Student: The target is a DUF1934 domain-containing protein from Bacilli, possibly just one domain: MSSVQRNIKVKLQTTIDDQGSKEHNEIKSTGKFYRKGKMDVLIFDEIMEKEMKVKNFITIQEGSVNIKRTGLVSMNQKFDINRRTENVYKHPHGAIHMETFTKKIAYKLKDEACGQLILSYTVKLNGQPDERKHELILSFNEEDSQ

The starting design is a 68-residue minibinder: SKEEYRRIVEEFERSNGKSSKKSLIALLKRLREEFPGIFTEKDVFFFLPAIMNLSNREVVEILKQYAQ

Modelled complex:
């Protein structure tokens, strides 16, 4: 059912366009890649500082992507092509209601564990009418076993 | 105090809103260290999974809620 887990190098690039103000971030890490049925899975850590780590669990299937980011709590965001999806992220002083509209999912696997995912989507927070434009580019390449 | 907390958050806001993720993390650590009765260590860790999906403006608005 599942393929052998392969070691990968990951580059995650994100851009947020908030009313013309663009914010860009880039993370490089290592992780694991495997296939489970018709689903591709990536697991890697975002390390912001020593002891400040967020685990990413990303699943990719036809027309659909799921990104789960886990720290003390988990944030799970689903991307269904040309559909609106919702998630709620709870924090000590309230909740953030996110409505995501996925405009583009482009995924190409170039080799057994080398590929690229591009997500283009908008986000509305807490029912407000203004949208943030997001682009996420995830690039990964198989790492030599030594 | 809550007033000092607000001043620091507003100062970050006025720094043009183009602050990097590194600058934002530094702000969170500072708030935890200087205002532990308002912004705790747990608050820093609750923010981490969401911080990549929020604009600087949105983060600032949430941080302001801590002093209300």
């Amino acid at each position: 059912m599942s393929s052998v887990q392969r070691n990968i190098k990951v580059k995650l690039q994100t851009t947020i366009d908030d009313q013309g103000s663009k914010e860009h971030n880039e993370i490089k890490s290592t992780g694991k890649f495997y296939r489970k049925g018709k689903m591709d899975v990536l697991i890697f850590d975002e390390i912001m500082e020593k002891e400040m780590k967020v685990k990413n669990f990303i699943t990719i299937q036809e027309g659909s992507v799921n990104i789960k980011r886990t720290g003390l709590v988990s944030m799970n965001q689903k991307f269904d092509i040309n559909r609106r999806t919702e998630n709620v992220y709870k924090h000590p002083h309230g909740a953030i209601h996110m409505e995501t509209f996925t405009k583009k999912i482009a995924y190409k696997l170039k080799d057994e564990a080398c590929g690229q995912l591009i997500l283009s989507y908008t986000v509305k927070l807490n029912g407000q009418p203004d949208e943030r434009k997001h682009e996420l580019i995830l690039s990964f390449n198989e790492e030599d076993s030594q | 105090s809550k007033e000092e907390y607000r001043r620091i958050v507003e100062e970050f806001e006025r720094s043009n809103g183009k602050s990097s993720k590194k600058s934002l993390i530094a702000l969170l650590k500072r708030l935890r260290e200087e205002f532990p009765g308002i912004f705790t260590e747990k608050d820093v860790f609750f923010f981490l999974p969401a911080i990549m999906n929020l604009s600087n403006r949105e983060v600032v608005e949430i941080l302001k809620q801590y002093a209300q």

How does it sit?

Tutor: All structures and binding effects here are computed, not measured. The binder lies across the target's strands and nearby loops. In helix 3, Phe45 and Phe46 meet target Leu72, Val73 and Pro92. In the following loop, Ser55 hydrogen-bonds to target Asp18. In helix 4, Arg57 forms salt bridges with target Asp18 and Asp130, and Ile62 rests against target Ile96.

Student: What do the binder mutations p.Leu48Phe and p.Arg57Leu do?

Tutor: They are predicted to weaken binding. Phe48 keeps leucine's contact with target Met52 but loses target Met48. Uncharged Leu57 cannot form arginine's salt bridges, a plausible cost.

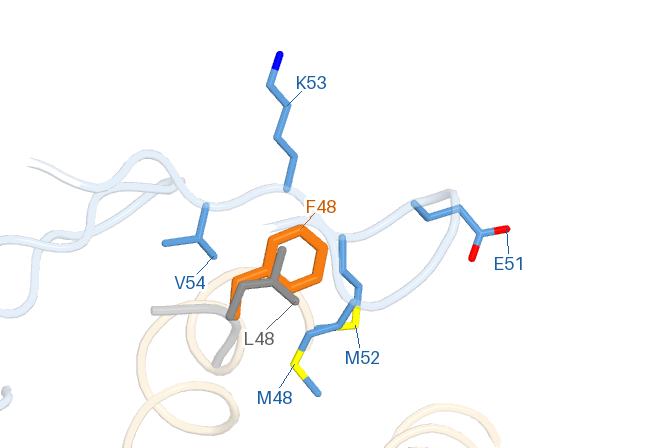
Binder p.Leu48Phe near target Met48 and Met52, with the old side chain gray, the new one orange and target residues blue. The close-ups each come from a single predicted structure, whose polar contacts are dashed; the description keeps to bonds found in a majority of the models.

Student: And p.Leu54Trp, p.Ser55Asn and p.Ile62Tyr?

Tutor: A large predicted loss. Leu54 and Ile62 originally flank target Ile96, while Ser55 bonds to target Asp18. Larger replacements may not fit, but the mutant cannot be placed reliably, so its contacts are unknown.

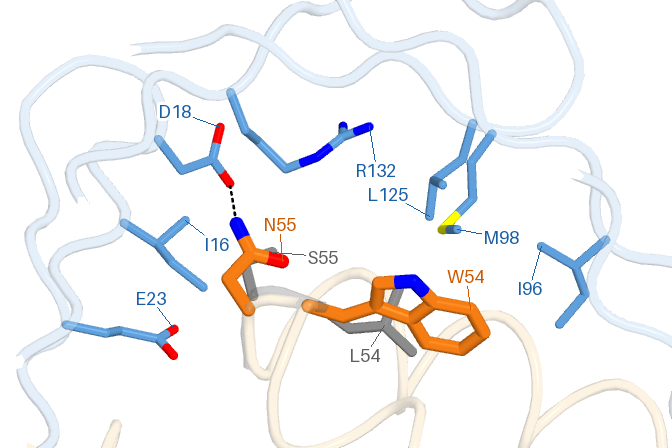
Binder p.Leu54Trp and p.Ser55Asn near target Asp18, Ile96 and Leu125.

Student: What about p.Asn56His with p.Glu58Phe?

Tutor: Predicted binding is reduced. Asn56 starts against target Glu23, and Glu58 pairs with target Arg132. The new arrangement is uncertain, though phenylalanine cannot supply that salt bridge.

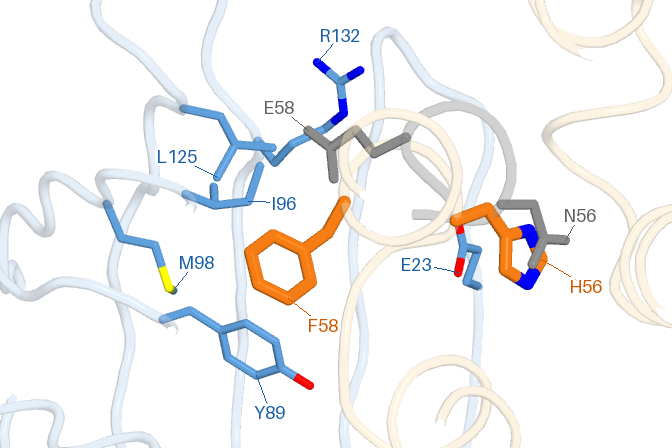
Binder p.Glu58Phe and p.Asn56His near target Glu23 and Arg132.

Student: How do p.Phe47Ser and p.Ser55Tyr fare?

Tutor: This mutant is far inferior by the score. Phe47 only grazes target Tyr89, whereas Ser55 bonds to target Asp18. Crowding in the loop is possible, but there is no dependable model to confirm it.

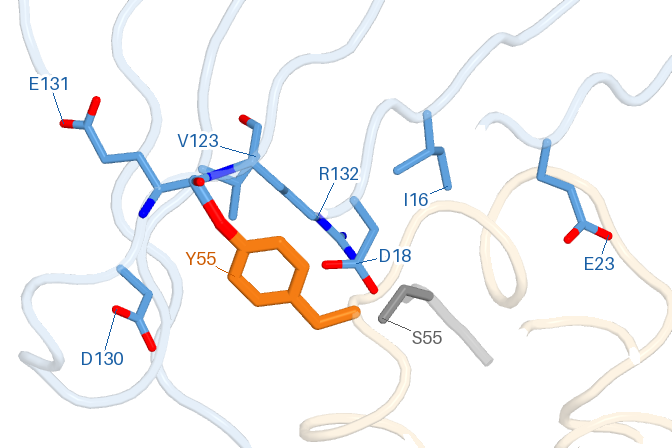
Binder p.Ser55Tyr near target Asp18 and Arg132.

Student: And p.Met52Ile with p.Gln65Leu?

Tutor: A predicted gain, making this the working design. Position 52 moves from target Asn25 to target Thr14 and Arg69, perhaps suiting a branched side chain. Leu65, like the glutamine, only brushes target His93. Binder Arg32 also gains a salt bridge to target Glu49, while Arg57 loses its bridge to target Asp130.

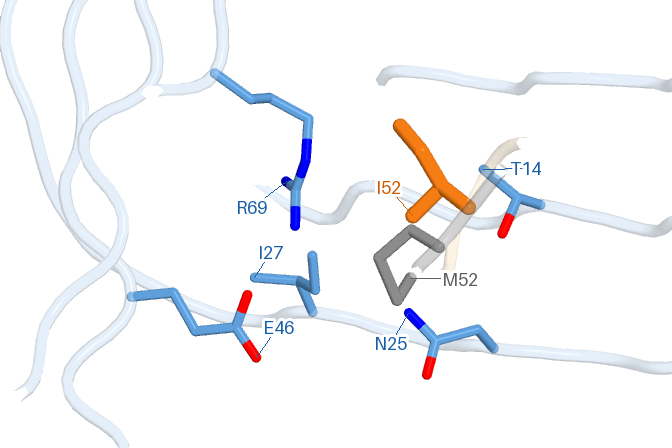
Binder p.Met52Ile near target Thr14, Asn25 and Arg69.

Student: What follows from p.Pro49Ala and p.Glu58Thr?

Tutor: They are predicted to strengthen binding, and both carry forward. Ala49 sheds proline's packing but keeps the backbone hydrogen bond to target Arg69. Thr58 stays against target Leu125 and replaces the salt bridge to target Arg132 with a hydrogen bond. Binder Arg57 regains target Asp130, so the smaller residues may let the helices settle better.

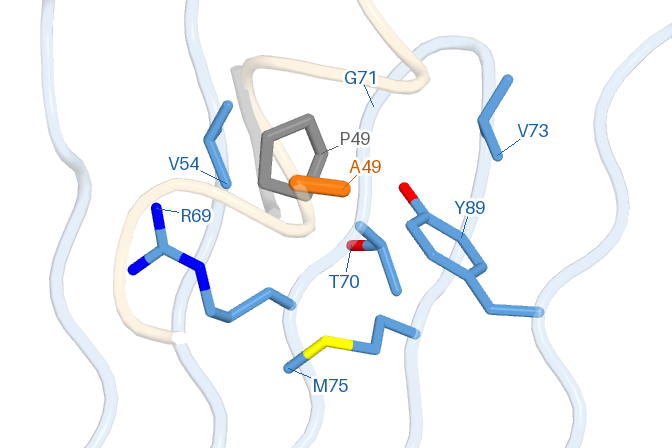
Binder p.Pro49Ala near target Val54, Arg69 and Gly71.

Student: What about p.Lys42Arg, p.Ile52Gln and p.Asn53Thr?

Tutor: Predicted binding is improved, and all three join the working design. The binder shifts, with position 42 moving from target Val73 to Leu72. Gln52 now hydrogen-bonds to target Thr14. Thr53 gives up asparagine's hydrogen bonds to target Gln77 and Tyr121 and nestles among target Met75, Tyr89 and Met98. Its methyl group may suit that nonpolar patch, though no single mutation can take the credit.

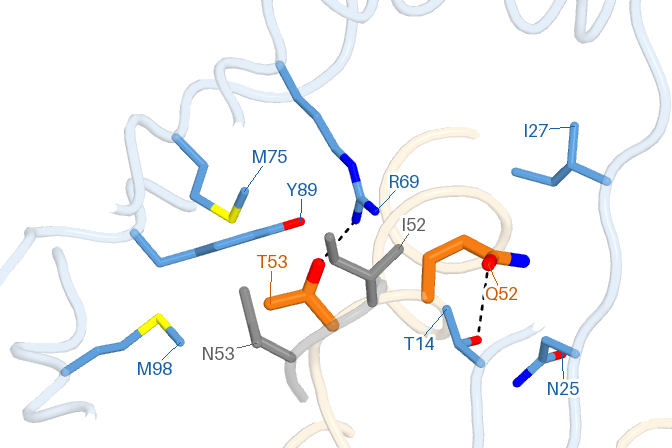
Binder p.Ile52Gln and p.Asn53Thr near target Thr14, Met75, Tyr89 and Met98.

Student: And p.Leu24Phe, p.Phe45Tyr and p.Ile51Gln?

Tutor: Predicted binding is essentially unchanged, so the working design stays. Neither residue at 24 engages the target steadily. Tyr45 keeps most of phenylalanine's contacts, and Gln51 retains the hydrogen bond to target Asn25, which involves the backbone.

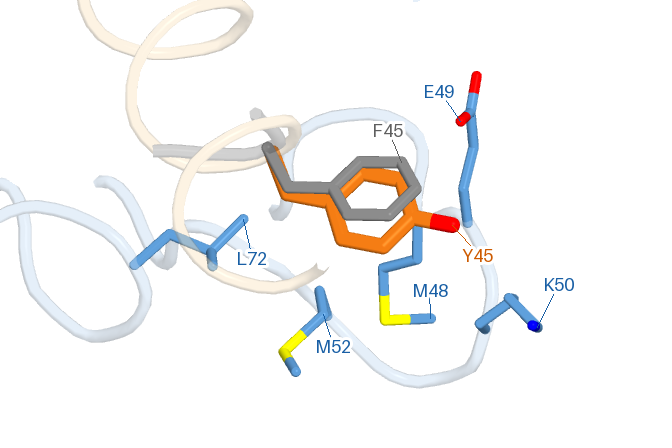
Binder p.Phe45Tyr near target Glu49, Met52 and Leu72.

Student: Suppose p.Phe45Tyr comes with p.Leu27Phe?

Tutor: The mutant is about level by the score and is not kept. Position 27 has no lasting target contact either way. Tyr45 preserves the ring's packing and adds a hydrogen bond to target Glu49, perhaps merely replacing bonds to water.

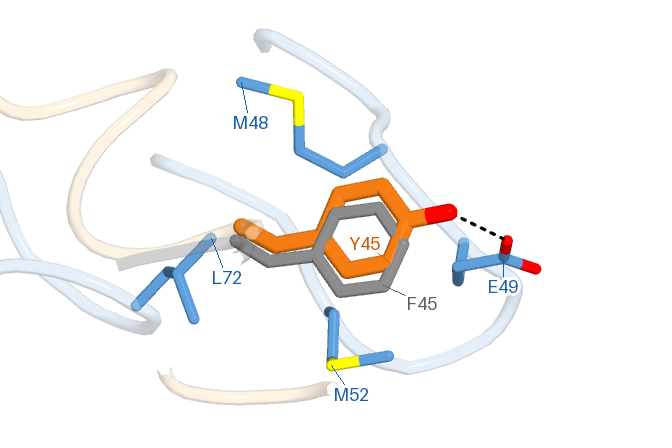
Binder p.Phe45Tyr near target Met48 and Glu49.

Student: What do p.Phe46Tyr and p.Ile62Met do?

Tutor: They are predicted to weaken binding. Tyr46 keeps the ring's neighbors and adds a hydrogen bond to the backbone of target Lys90. Met62, like isoleucine, touches target His91 and Ile96. These contacts leave the loss unexplained.

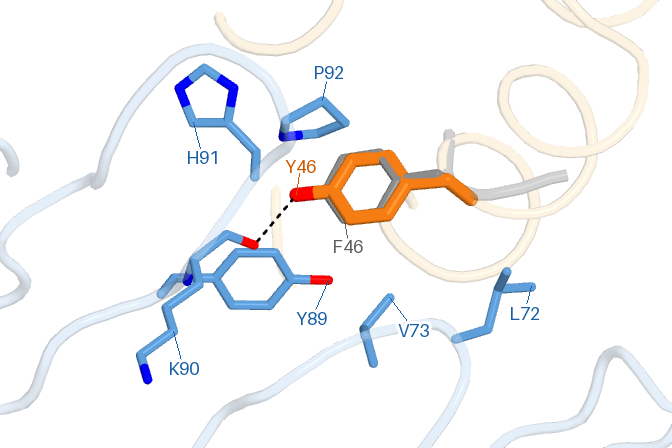
Binder p.Phe46Tyr near target Tyr89, Lys90 and Pro92.

Student: And p.Lys29Phe with p.Ala67Gly?

Tutor: A predicted loss. Neither original residue holds a steady target contact. Phe29 now reaches target Glu49 and Lys50, but binder Phe45 loses target Glu49, Phe46 loses target Pro92, and Ile51 loses its bond to target Asn25. Gly67 stays off the interface but could loosen its helix.

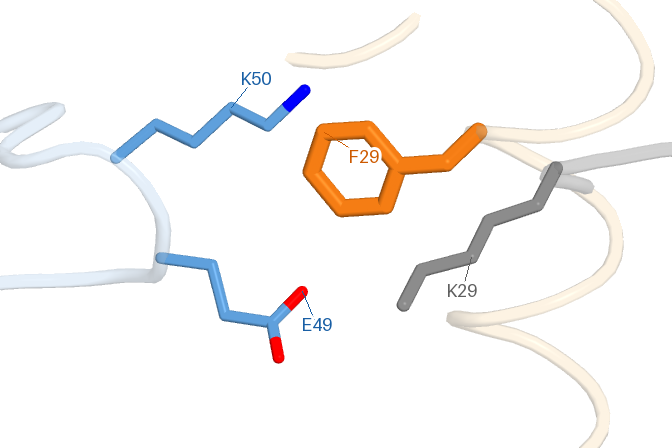
Binder p.Lys29Phe near target Glu49 and Lys50.

Student: How about p.Ile62Asn and p.Tyr66His?

Tutor: Predicted binding is sharply reduced. Asn62 trades packing against target His91 and Ile96 for a hydrogen bond to that histidine. His66 stays against target His93 and adds a hydrogen bond there, while binder Leu65 loses its contact. The polar bonds apparently cannot repay the lost nonpolar packing.

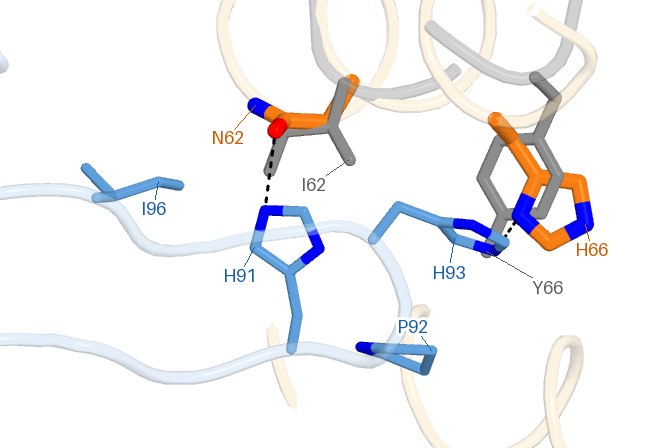
Binder p.Ile62Asn and p.Tyr66His near target His91, His93 and Ile96.

Student: What of p.Phe45Tyr, p.Leu48Lys and p.Ile51Gln?

Tutor: There is no clear predicted change, and none is adopted. Tyr45 bonds to target Glu49 but leaves target Leu72, and Gln51 preserves the backbone bond. Position 48 only skims target Met48 before and after, which may explain why a charge is tolerated.

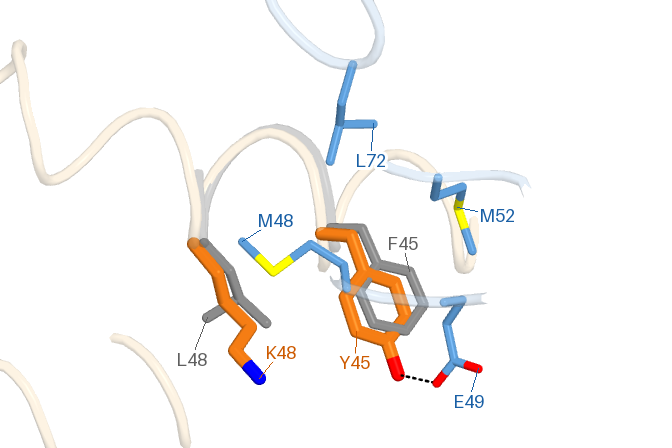
Binder p.Phe45Tyr and p.Leu48Lys near target Met48 and Glu49.

Student: And p.Ser55Tyr with p.Arg57Lys?

Tutor: They are predicted to weaken binding greatly. Tyr55 leans on target Ile16, Asp18 and Arg132 but lacks serine's hydrogen bonds to the latter two. Lys57 loses arginine's salt bridges while remaining near the positive target Arg132, and binder Thr58 loses its bond there. Keeping the charge seems insufficient to preserve this network.

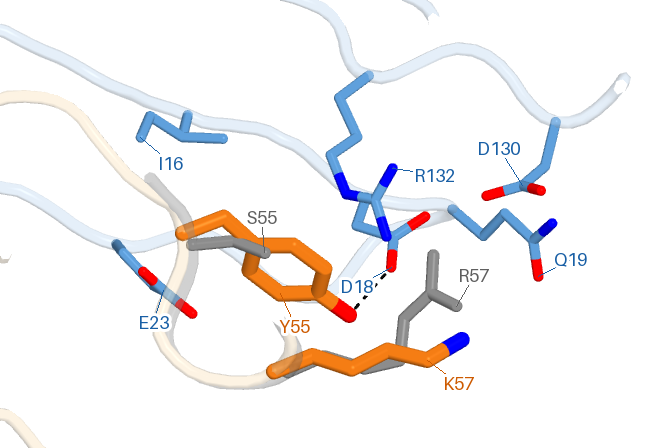
Binder p.Ser55Tyr and p.Arg57Lys near target Asp18, Asp130 and Arg132.

Student: What happens with p.Glu61Lys, p.Ile62Leu and p.Leu65Met?

Tutor: The mutant is inferior by the score. Glu61 has no regular target partner, whereas Lys61 approaches target Arg132 and may repel it. Leu62 keeps isoleucine's partners with a different shape, and Met65 touches target His91 as well as His93.

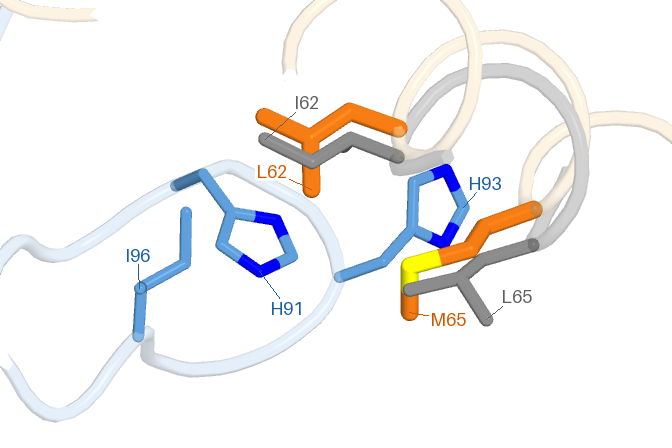
Binder p.Ile62Leu and p.Leu65Met near target His91, His93 and Ile96.

Student: And p.Thr53Gln with p.Leu65Trp?

Tutor: A large predicted loss. Gln53 gains hydrogen bonds to target Arg69 and Tyr89 but loses target Met98. Position 65 switches from target His93 to His91. Either replacement may be too big for its site.

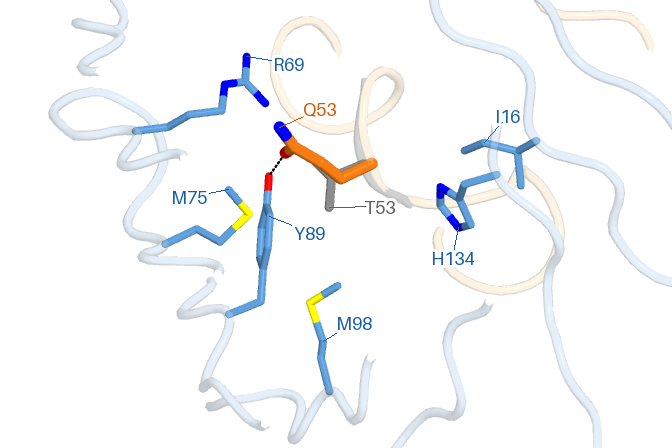
Binder p.Thr53Gln near target Arg69, Tyr89 and Met98.

Student: How do p.Ser55Arg and p.Arg57Ile fare?

Tutor: Predicted binding is greatly reduced. Both original residues engage target Asp18, and the mutant has no trustworthy placement. Isoleucine cannot form salt bridges, and Arg55 might be repelled by target Arg132.

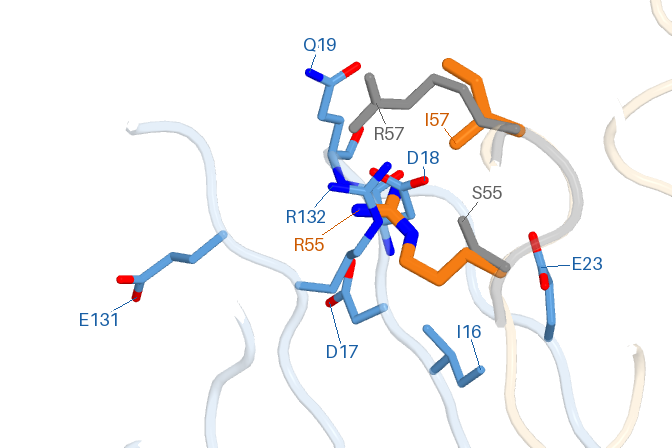
Binder p.Ser55Arg and p.Arg57Ile, overlaid on the working design's pose, near target Asp18 and Arg132.

Student: What about p.Phe45Tyr with p.Gln52Pro?

Tutor: Predicted binding is about the same, so neither is kept. Tyr45 again bonds to target Glu49. Pro52 makes only faint contacts and loses glutamine's bond to target Thr14, while binder Ile51 loses its backbone bond. New contacts, such as Ala49 with target Leu72, may compensate.

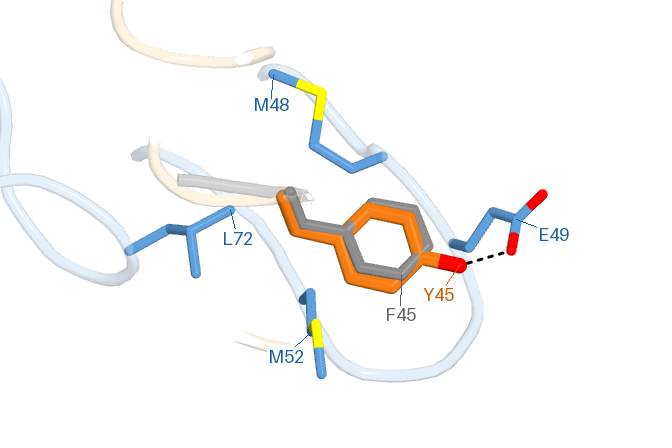
Binder p.Phe45Tyr near target Glu49 and Leu72.

Student: And p.Phe46Tyr with p.Glu61Asp?

Tutor: This mutant roughly ties by the score, and the working design stands. Tyr46 again bonds to the backbone of target Lys90, while position 61 remains unengaged. That suggests p.Ile62Met was the costly partner when paired with p.Phe46Tyr, although neither appears alone.

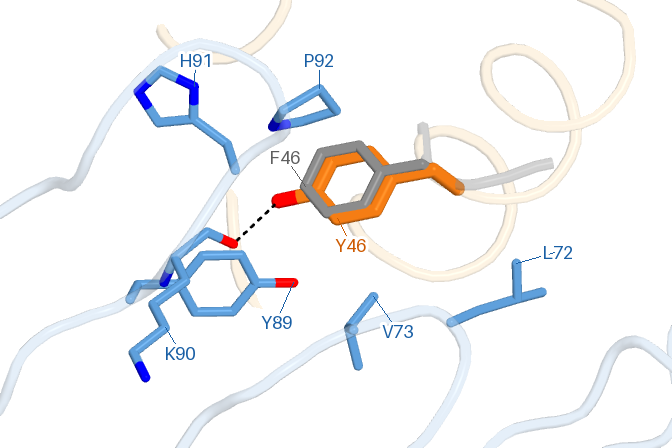
Binder p.Phe46Tyr near target Val73, Lys90 and His91.

Student: Which design is best overall?

Tutor: The one carrying p.Lys42Arg, p.Pro49Ala, p.Met52Gln, p.Asn53Thr, p.Glu58Thr and p.Gln65Leu. It is far superior to the start by the score, with a confidently predicted interface.

Its sequence is: SKEEYRRIVEEFERSNGKSSKKSLIALLKRLREEFPGIFTERDVFFFLAAIQTLSNRTVVEILKLYAQ

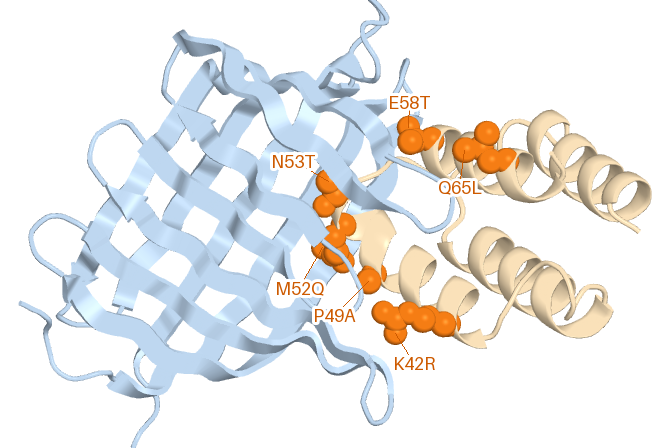
The final complex, with the target pale blue, the binder pale orange and side chains that differ from the start as orange spheres.

Student: So what does this target want from a binder?

Tutor: The mutations come in groups, so preferences at single positions are inferred. The predictions favor aromatic rings at binder 45 and 46, the first against target Met48, Met52 and Leu72, the second against target Val73, Tyr89 and Pro92. Tyrosine's extra hydrogen bonds bring no evident advantage over phenylalanine.

They also favor compact residues: alanine at 49, threonine at 53 among target Met75, Tyr89 and Met98, and threonine at 58 beside target Leu125 and Arg132. Glutamine at 52 reaches target Thr14, though that position appears tolerant. Nonpolar Leu54 and Ile62 cover target Ile96, while Leu65 and Tyr66 meet target His93.

At the charged patch of target Asp18, Asp130 and Arg132, they favor small, hydrogen-bonding Ser55 and salt-bridging Arg57. Every mutant that alters binder 55, 57 or 62 is a predicted loss. The predictions argue against bulk at 53 to 55, a positive charge at 61, and trading nonpolar packing at 62 for a hydrogen bond.